Researcher: A histidine from the triad that gives the HIT family its name sits in this site, among loops rich in nonpolar side chains. The target is a HIT domain-containing protein from a Thermoplasmata archaeon, and the binder is a 78-residue minibinder.

The target sequence is: MPPGTPSAEPCIFCDIVAHRAPAYLVYEDAEAIAFLDIFPFTRGHLLVVPRHHVPRLTDLAPEEHAPYIRALATICRRAERLSPDYNVTLNQGAAAGQIVFHLHFHVIPRYGEANPFTPSARRRLSEEEARALVAELSPP

The starting binder is: MEDKELKKLARELAKNMDEEELIDFLFDIQEVIRKGTEKPSFKKYKPFLSKGDEKALRKLINYLYLELFKNGKLVYFA

A model of the two together, with the target as the first chain:
Amino acid sequence: MPPGTPSAEPCIFCDIVAHRAPAYLVYEDAEAIAFLDIFPFTRGHLLVVPRHHVPRLTDLAPEEHAPYIRALATICRRAERLSPDYNVTLNQGAAAGQIVFHLHFHVIPRYGEANPFTPSARRRLSEEEARALVAELSPP
Amino acid sequence: MEDKELKKLARELAKNMDEEELIDFLFDIQEVIRKGTEKPSFKKYKPFLSKGDEKALRKLINYLYLELFKNGKLVYFA
């Protein structure tokens, strides 16, 4: 007799999507949500997350690809208010550095600094800076 | 390890560690998940968090994030 279906695994991003946990939101639509990373590599580091909980890009249903990429492109245009240059990265799998197994792109504005992709570069985002960034990155 | 036990451990960690200790712990767990490298600050949790138990470590991290949120602290590393 097969075992019963286990409970859904815990996911902080699912809770943010459902508004059960707070986040510094800058964008949401029917397909995706975007919010500030609270331990940013650079000022304005954003996460772009589909509402549907899947761990990998390759798990996302084909019909969801275009709407998700449109959301990502929208967020990239928002990041351009901060800097014309930014990284768009995806960590897929634990060996690639994925910790939260809910698909997300990073959008990381660059300002001419040396390599910011170190653990020591990550500092907790203050509430004041977060509010300023939300105001700057949200629609008018 | 069972979800009930992982939730209990997350509650104990959230209650018994200050924020700096929790952040160091979370960075150490991320390194264990990524590289399997043992860190000194991680050793006191090693009997539970052995190499190769990636699924349990990810669950623990997520339960810990949620427990910290219940205590008025939003902490997560993406």
């Amino acid at each position: 007799m097969p075992p019963g279906t286990p409970s859904a695994e815990p996911c902080i991003f699912c809770d943010i999507v459902a508004h059960r946990a707070p986040a510094y939101l800058v964008y949401e639509d029917a397909e995706a949500i975007a919010f500030l990373d609270i331990f940013p590599f650079t000022r304005g580091h954003l996460l772009v997350v589909p509402r549907h909980h899947v761990p990998r890009l390759t798990d996302l249903a084909p019909e969801e690809h275009a709407p998700y990429i449109r959301a990502l492109a929208t967020i990239c245009r928002r990041a351009e208010r901060l800097s014309p240059d930014y990284n768009v990265t995806l960590n897929q799998g634990a060996a690639a550095g994925q910790i939260v197994f809910h698909l997300h792109f990073h959008v990381i504005p660059r300002y001419g600094e040396a390599n910011p992709f170190t653990p020591s570069a990550r500092r907790r985002l203050s509430e004041e800076e977060a509010r300023a960034l939300v105001a700057e990155l949200s629609p008018p | 390890m069972e979800d009930k036990e992982l939730k209990k451990l997350a509650r104990e960690l959230a209650k018994n560690m200050d924020e700096e200790e929790l952040i160091d712990f979370l960075f150490d767990i991320q390194e264990v998940i990524r590289k399997g490298t043992e860190k000194p600050s991680f050793k006191k949790y090693k009997p539970f968090l052995s190499k190769g138990d990636e699924k349990a470590l990810r669950k623990l991290i997520n339960y810990l994030y949620l427990e910290l949120f219940k205590n008025g602290k939003l902490v997560y590393f993406a």

Modeller: Everything said here about binding, structures and outcomes alike, comes from computational prediction rather than measurement.

Researcher: What happens with R58L in the binder's fourth helix and A78K at the tip of its tail?

Modeller: Predicted binding is weaker. The pair removes a positive charge from the helix and adds one to the tail. Neither this candidate nor the start has a reliable placement on the target, so contacts cannot explain the result.

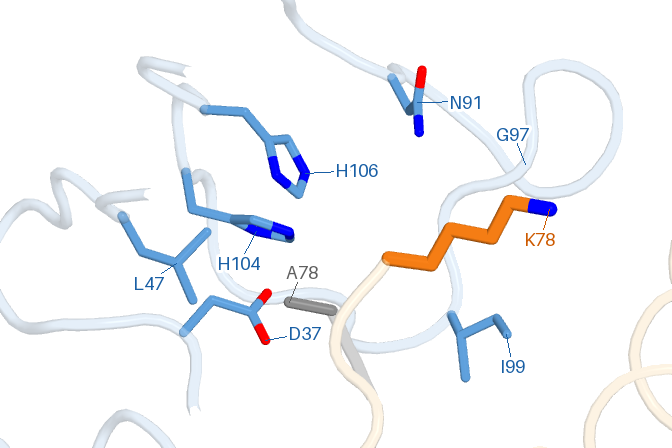
Binder mutation A78K, with the old side chain gray, the new one orange and target residues, including D37, L47 and H104, blue. The close-ups each come from a single predicted structure, whose polar contacts are dashed; the text counts only contacts that most of the models share.

Researcher: And N62Q in the fourth helix, with A78H?

Modeller: This candidate underperforms the start in silico. It lengthens an amide side chain and swaps the terminal methyl for a ring, but its position on the target is too uncertain to interpret.

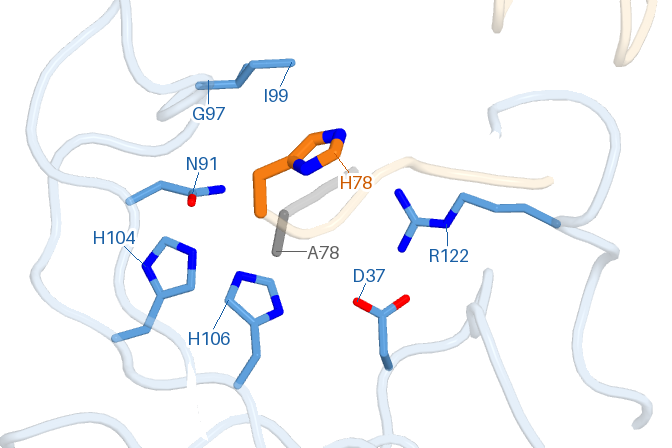
Binder mutation A78H, with target D37, H104, H106 and R122.

Researcher: What about Y65I and F69V in that helix, plus V75Y in the tail?

Modeller: Predicted affinity is about the same. The helix trades aromatic rings for branched aliphatic groups and the tail gains a ring, still without a dependable docking arrangement. The start remains the baseline.

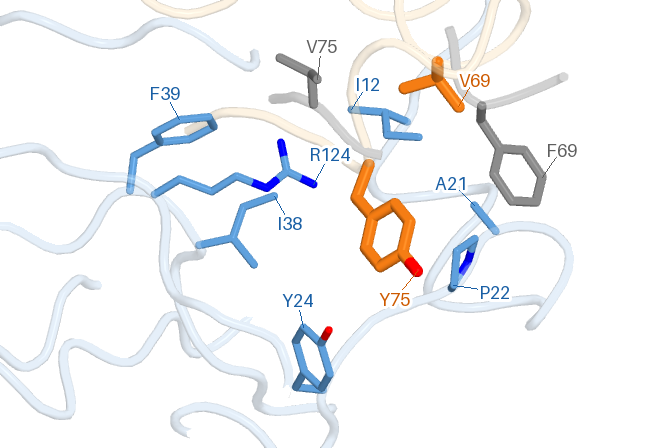
Binder mutations V75Y and F69V, with target A21, P22, I38 and F39.

Researcher: How does F69M fare alone?

Modeller: It leaves predicted binding essentially unchanged. Methionine is nonpolar and more flexible than phenylalanine, but the binder's placement stays unresolved, and the mutation is not kept.

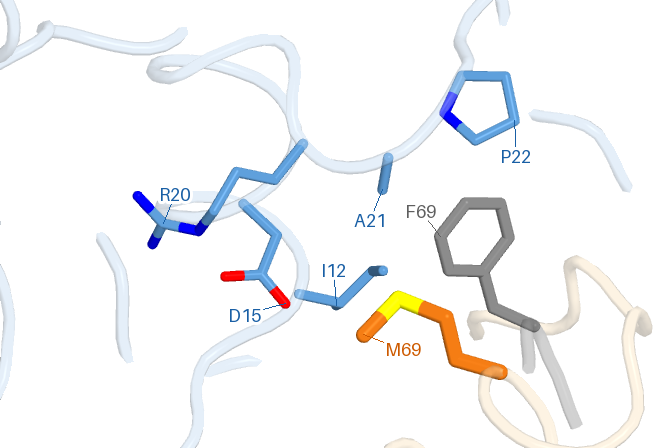
Binder mutation F69M, with target I12, R20, A21 and P22.

Researcher: Suppose F69V comes with K35D in the second helix and E54I in the fourth.

Modeller: Predicted binding is stronger, and all three enter the baseline. The binder now has a credible placement, with its V69 against target A21, a small nonpolar surface that plausibly suits a compact side chain. Binder D35 and I54 make no consistent contact. Valine cannot take sole credit, since it brings no gain alongside Y65I and V75Y.

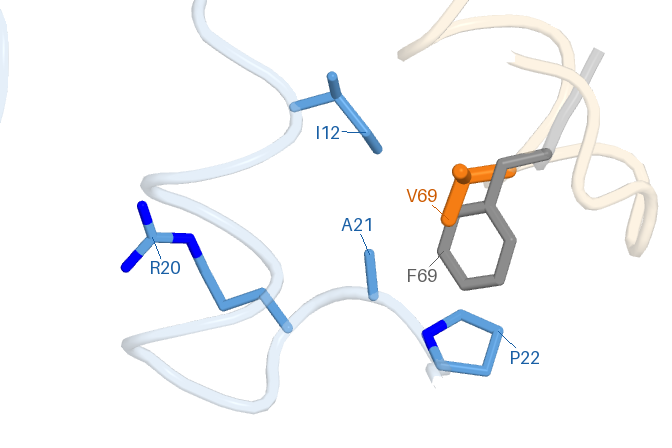
Binder mutation F69V, with target I12, R20, A21 and P22.

Researcher: What does L66R do, in the fourth helix?

Modeller: Predicted affinity increases greatly, and the mutation is carried forward. The old leucine rests on target P10. Arginine preserves that packing and adds a salt bridge to target D15. It also comes near the positive target R20, but the favorable charge pair apparently outweighs any repulsion.

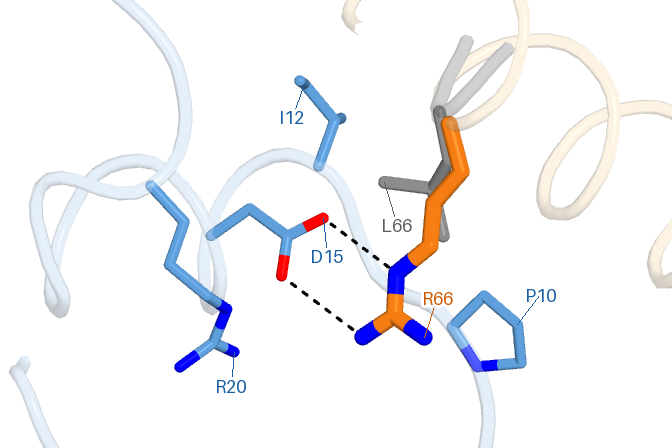
Binder mutation L66R, with target P10, I12, D15 and R20.

Researcher: And L74M in the tail?

Modeller: It is predicted to impair binding severely. Both side chains lie against target P22, and both residues make a backbone hydrogen bond to target R124. Methionine also reaches target A23, Y24 and I38, while binder Y76 gains contacts with target F35 and L36. However, binder E19 stops packing against target R124, and binder N62 loses its hydrogen bond to the backbone of target P10. The longer side chain may shift the binder at the expense of its helices, so leucine stays.

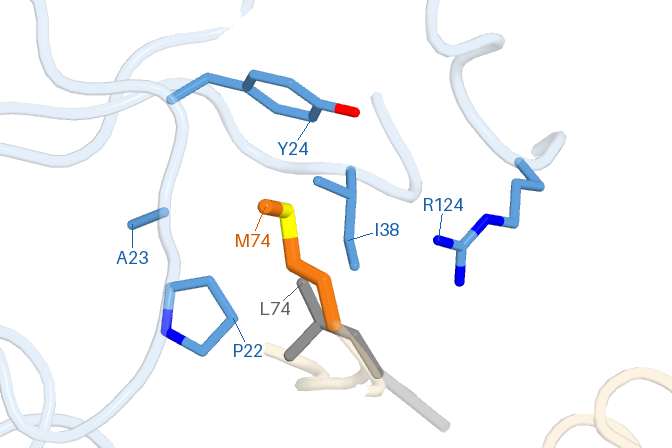
Binder mutation L74M, with target P22, A23, Y24, I38 and R124.

Researcher: What if R66L is combined with L74F?

Modeller: Predicted binding is much weaker than the baseline's. Leucine still touches target P10 but cannot form the salt bridge to D15, probably a major cost given the effect of L66R alone. Phenylalanine retains the contacts with target P22 and R124. Binder V69 leaves target A21, and new packing on target R122, A94 and I99 does not compensate.

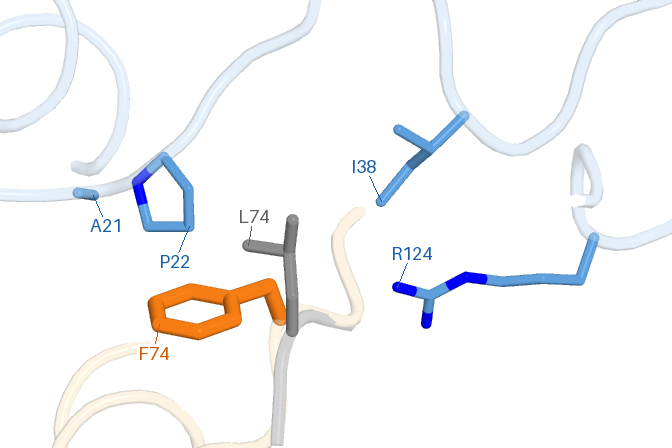
Binder mutation L74F, with target A21, P22, I38 and R124.

Researcher: How about V75I and A78S, both in the tail?

Modeller: Predicted affinity decreases. Isoleucine meets target F39 just as valine does. Serine keeps alanine's contact with target L47, adding a hydrogen bond to target D37 and a backbone one to target H104. The contacts do not explain the decline, although hydrogen bonds do not always repay the cost of taking polar groups out of water.

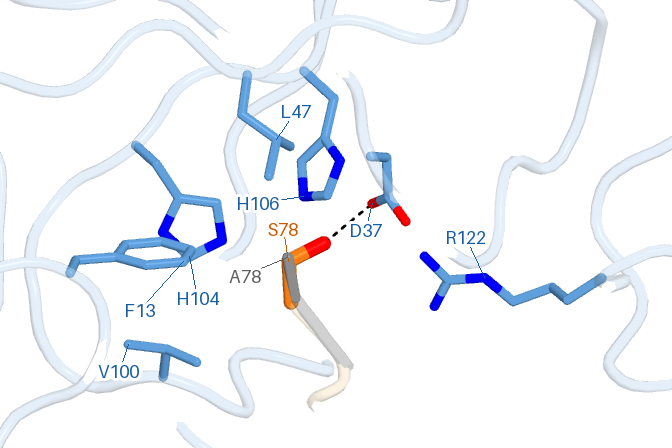
Binder mutation A78S, with target D37, L47 and H104.

Researcher: Take R34Y in the second helix, R58F in the fourth and F77R in the tail.

Modeller: That candidate underperforms badly in silico. In the baseline, binder R34 grazes target A94 and A95, binder R58 lies on target F101, and binder F77 on target F39. With charged and aromatic groups exchanged, no reliable placement remains, and the loss cannot be assigned to any one mutation.

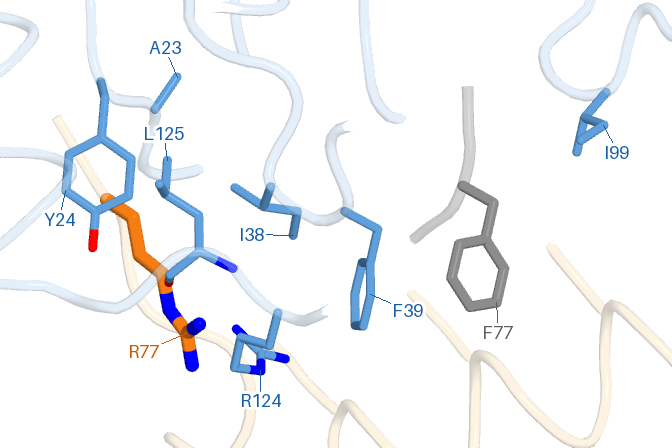
Binder mutation F77R, overlaid on the baseline's pose, with target I38, F39, I99 and R124.

Researcher: What of R58M and K59E in the fourth helix, with L74F?

Modeller: Predicted affinity decreases sharply. Methionine preserves the packing on target F101, and phenylalanine the contacts with target P22 and R124. Binder K59 only brushes target E9, but glutamate there brings negative charges together. That repulsion may contribute, as may the lost packing of binder E19 on target R124.

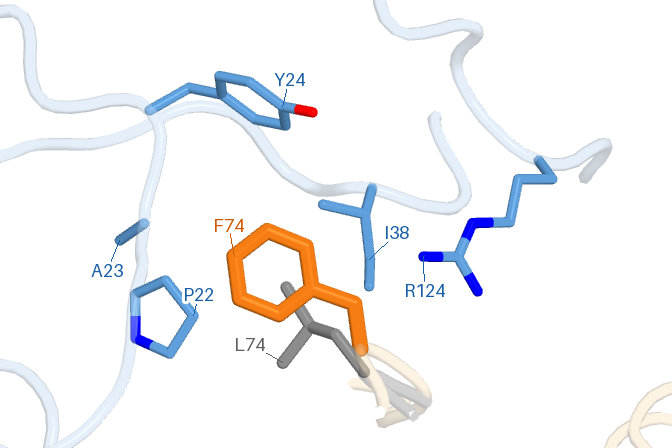
Binder mutation L74F, with target P22, A23, Y24, I38 and R124.

Researcher: And L74F with Q30N and R34K in the second helix?

Modeller: Together they are predicted to impair binding. The shorter amide still meets target I99, and lysine skims target A94 and A95 as arginine does. Phenylalanine keeps leucine's contacts and spreads onto target I12, A21 and I38. Meanwhile binder E19, V69 and Y76 lose their packing on target R124, A21 and F13, respectively. The ring may displace its neighbors, though its effect is not isolated.

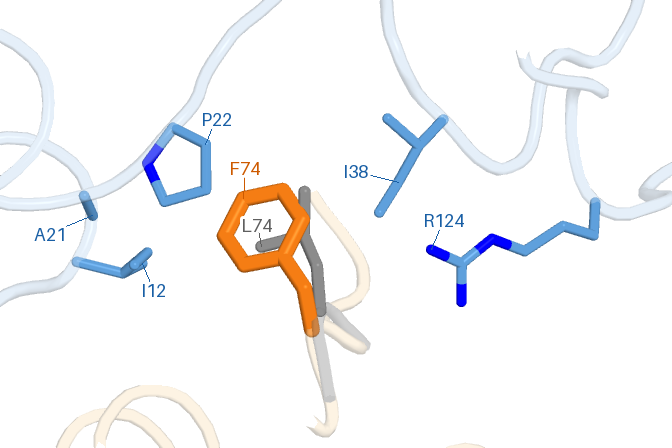
Binder mutation L74F, with target I12, A21, P22, I38 and R124.

Researcher: What comes of I33M in the second helix with F77I in the tail?

Modeller: This candidate outperforms the baseline in silico and replaces it. Binder I33 hardly reaches target A94, whereas the longer methionine packs against both A94 and F101. Binder position 77 moves from target F39 to I99. Binder E19 now meets target F39, binder F27 meets target R122, and binder Q30 trades packing on target I99 for a hydrogen bond to the backbone of G97. Binder R66 is also no longer close to target R20. The nonpolar surfaces seem better matched, but either mutation or both could be responsible.

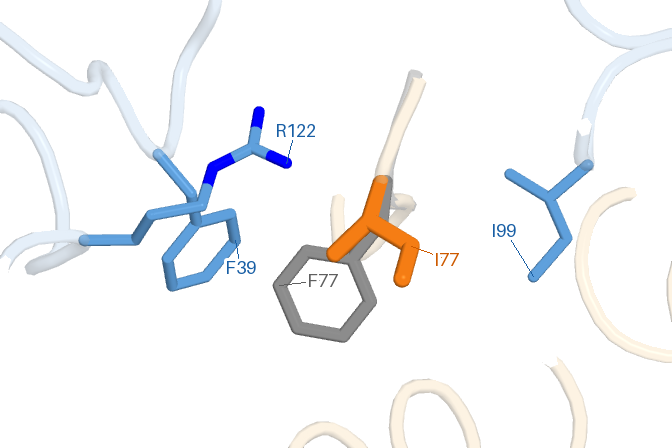
Binder mutation F77I, with target F39, I99 and R122.

Researcher: How does Y65M, in the fourth helix, compare with that baseline?

Modeller: Predicted binding is far weaker. Methionine contacts target I12 as tyrosine does, but the interface rearranges. Target F39 exchanges binder E19 for binder F27 and I77, binder F27 leaves target P119, and binder Q30 returns to target I99. The rigid ring may hold the binder in register in a way that a flexible chain cannot.

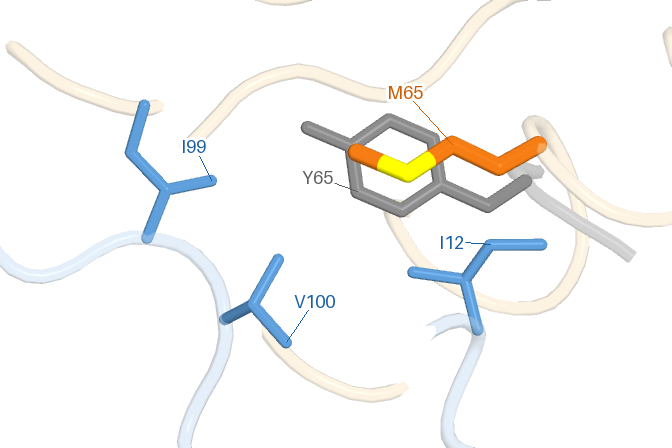
Binder mutation Y65M, with target I12, I99 and V100.

Researcher: And K59I, in the same helix?

Modeller: Predicted affinity holds about level, so the baseline keeps lysine. Either side chain makes only glancing contact with target E9, which suggests that a positive charge adds little here. Binder R66 moves near target R20 again, without evident cost.

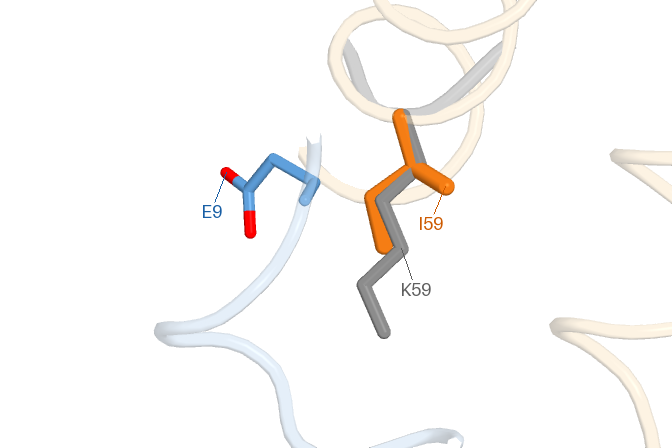
Binder mutation K59I, with target E9.

Researcher: What does R34K do by itself?

Modeller: It performs on a par with the baseline in silico and is not adopted. Arginine rests on target A95, and lysine on both A95 and G97, while the salt bridge from binder R58 to target E9 disappears. This hints that Q30N or L74F causes the decline when combined with R34K, although the baselines differ.

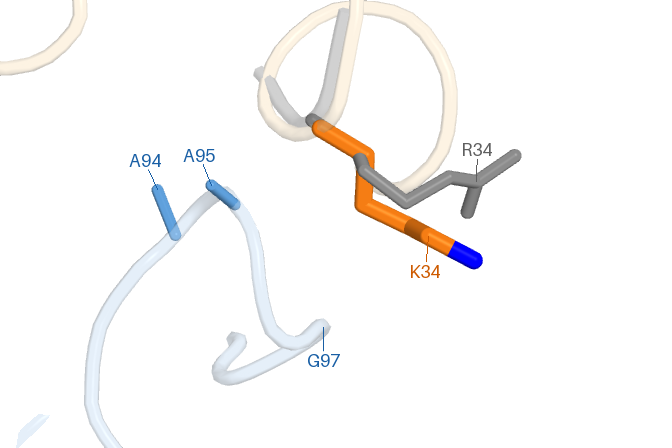
Binder mutation R34K, with target A94, A95 and G97.

Researcher: What about D3V in the first helix, with Y76L and A78W in the tail?

Modeller: The combination is predicted to impair binding. Binder position 3 has no persistent target contact either way. Binder Y76 nestles among target I12, F13, I16 and I38, whereas leucine only grazes I12, I38 and F39. Tryptophan keeps alanine's contact with target L47 and adds I12, F13, F35 and V100, but loses the backbone hydrogen bond to target R122. Among other shifts, binder E19 leaves target F39 and binder L74 leaves target I38. The added bulk may fail to replace what tyrosine supplies.

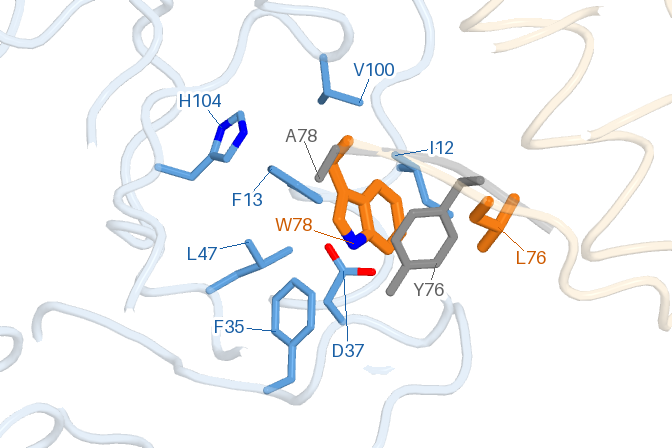
Binder mutations A78W and Y76L, with target I12, F13, F35, L47 and V100.

Researcher: Which design is best overall?

Modeller: The one carrying I33M, K35D, E54I, L66R, F69V and F77I. Its predicted binding is far stronger than the start's, and its interface is modelled with confidence.

Its sequence is: MEDKELKKLARELAKNMDEEELIDFLFDIQEVMRDGTEKPSFKKYKPFLSKGDIKALRKLINYLYRELVKNGKLVYIA

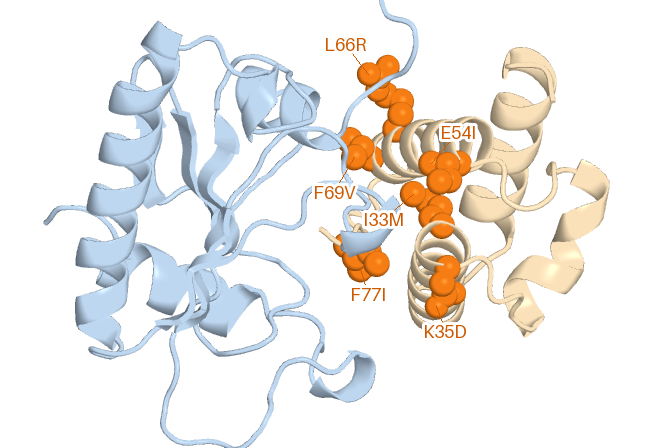
The whole final complex, with the target pale blue, the binder pale orange and side chains that differ from the start as orange spheres.

Researcher: So what does this target want from a binder?

Modeller: The predictions favor a largely nonpolar interface formed by two helices and a tail, with matched charges. The clearest evidence comes from single mutations in the binder. Position 66 favors arginine, which covers target P10 and pairs with D15. Position 65 favors tyrosine over methionine against target I12, and position 74 favors leucine over methionine against target P22.

Support is less direct, coming from combined mutations, for binder valine 69 at target A21, methionine 33 at target A94 and F101, isoleucine 77 at target I99, and tyrosine 76 in the patch around target F13. In the final model, binder I23 and V75 also cover target F39, binder I54 meets target A94, binder E19 pairs with target R124, and the amides of binder Q30 and N62 bond to the target backbone.

The predictions argue against methionine at binder positions 65 and 74. More tentatively, they disfavor phenylalanine at 74, an acid beside target E9, and replacing the binder's terminal alanine, since those changes appear only alongside others. A side chain that touches more of the target can still lower predicted affinity, so check what the rest of the interface loses.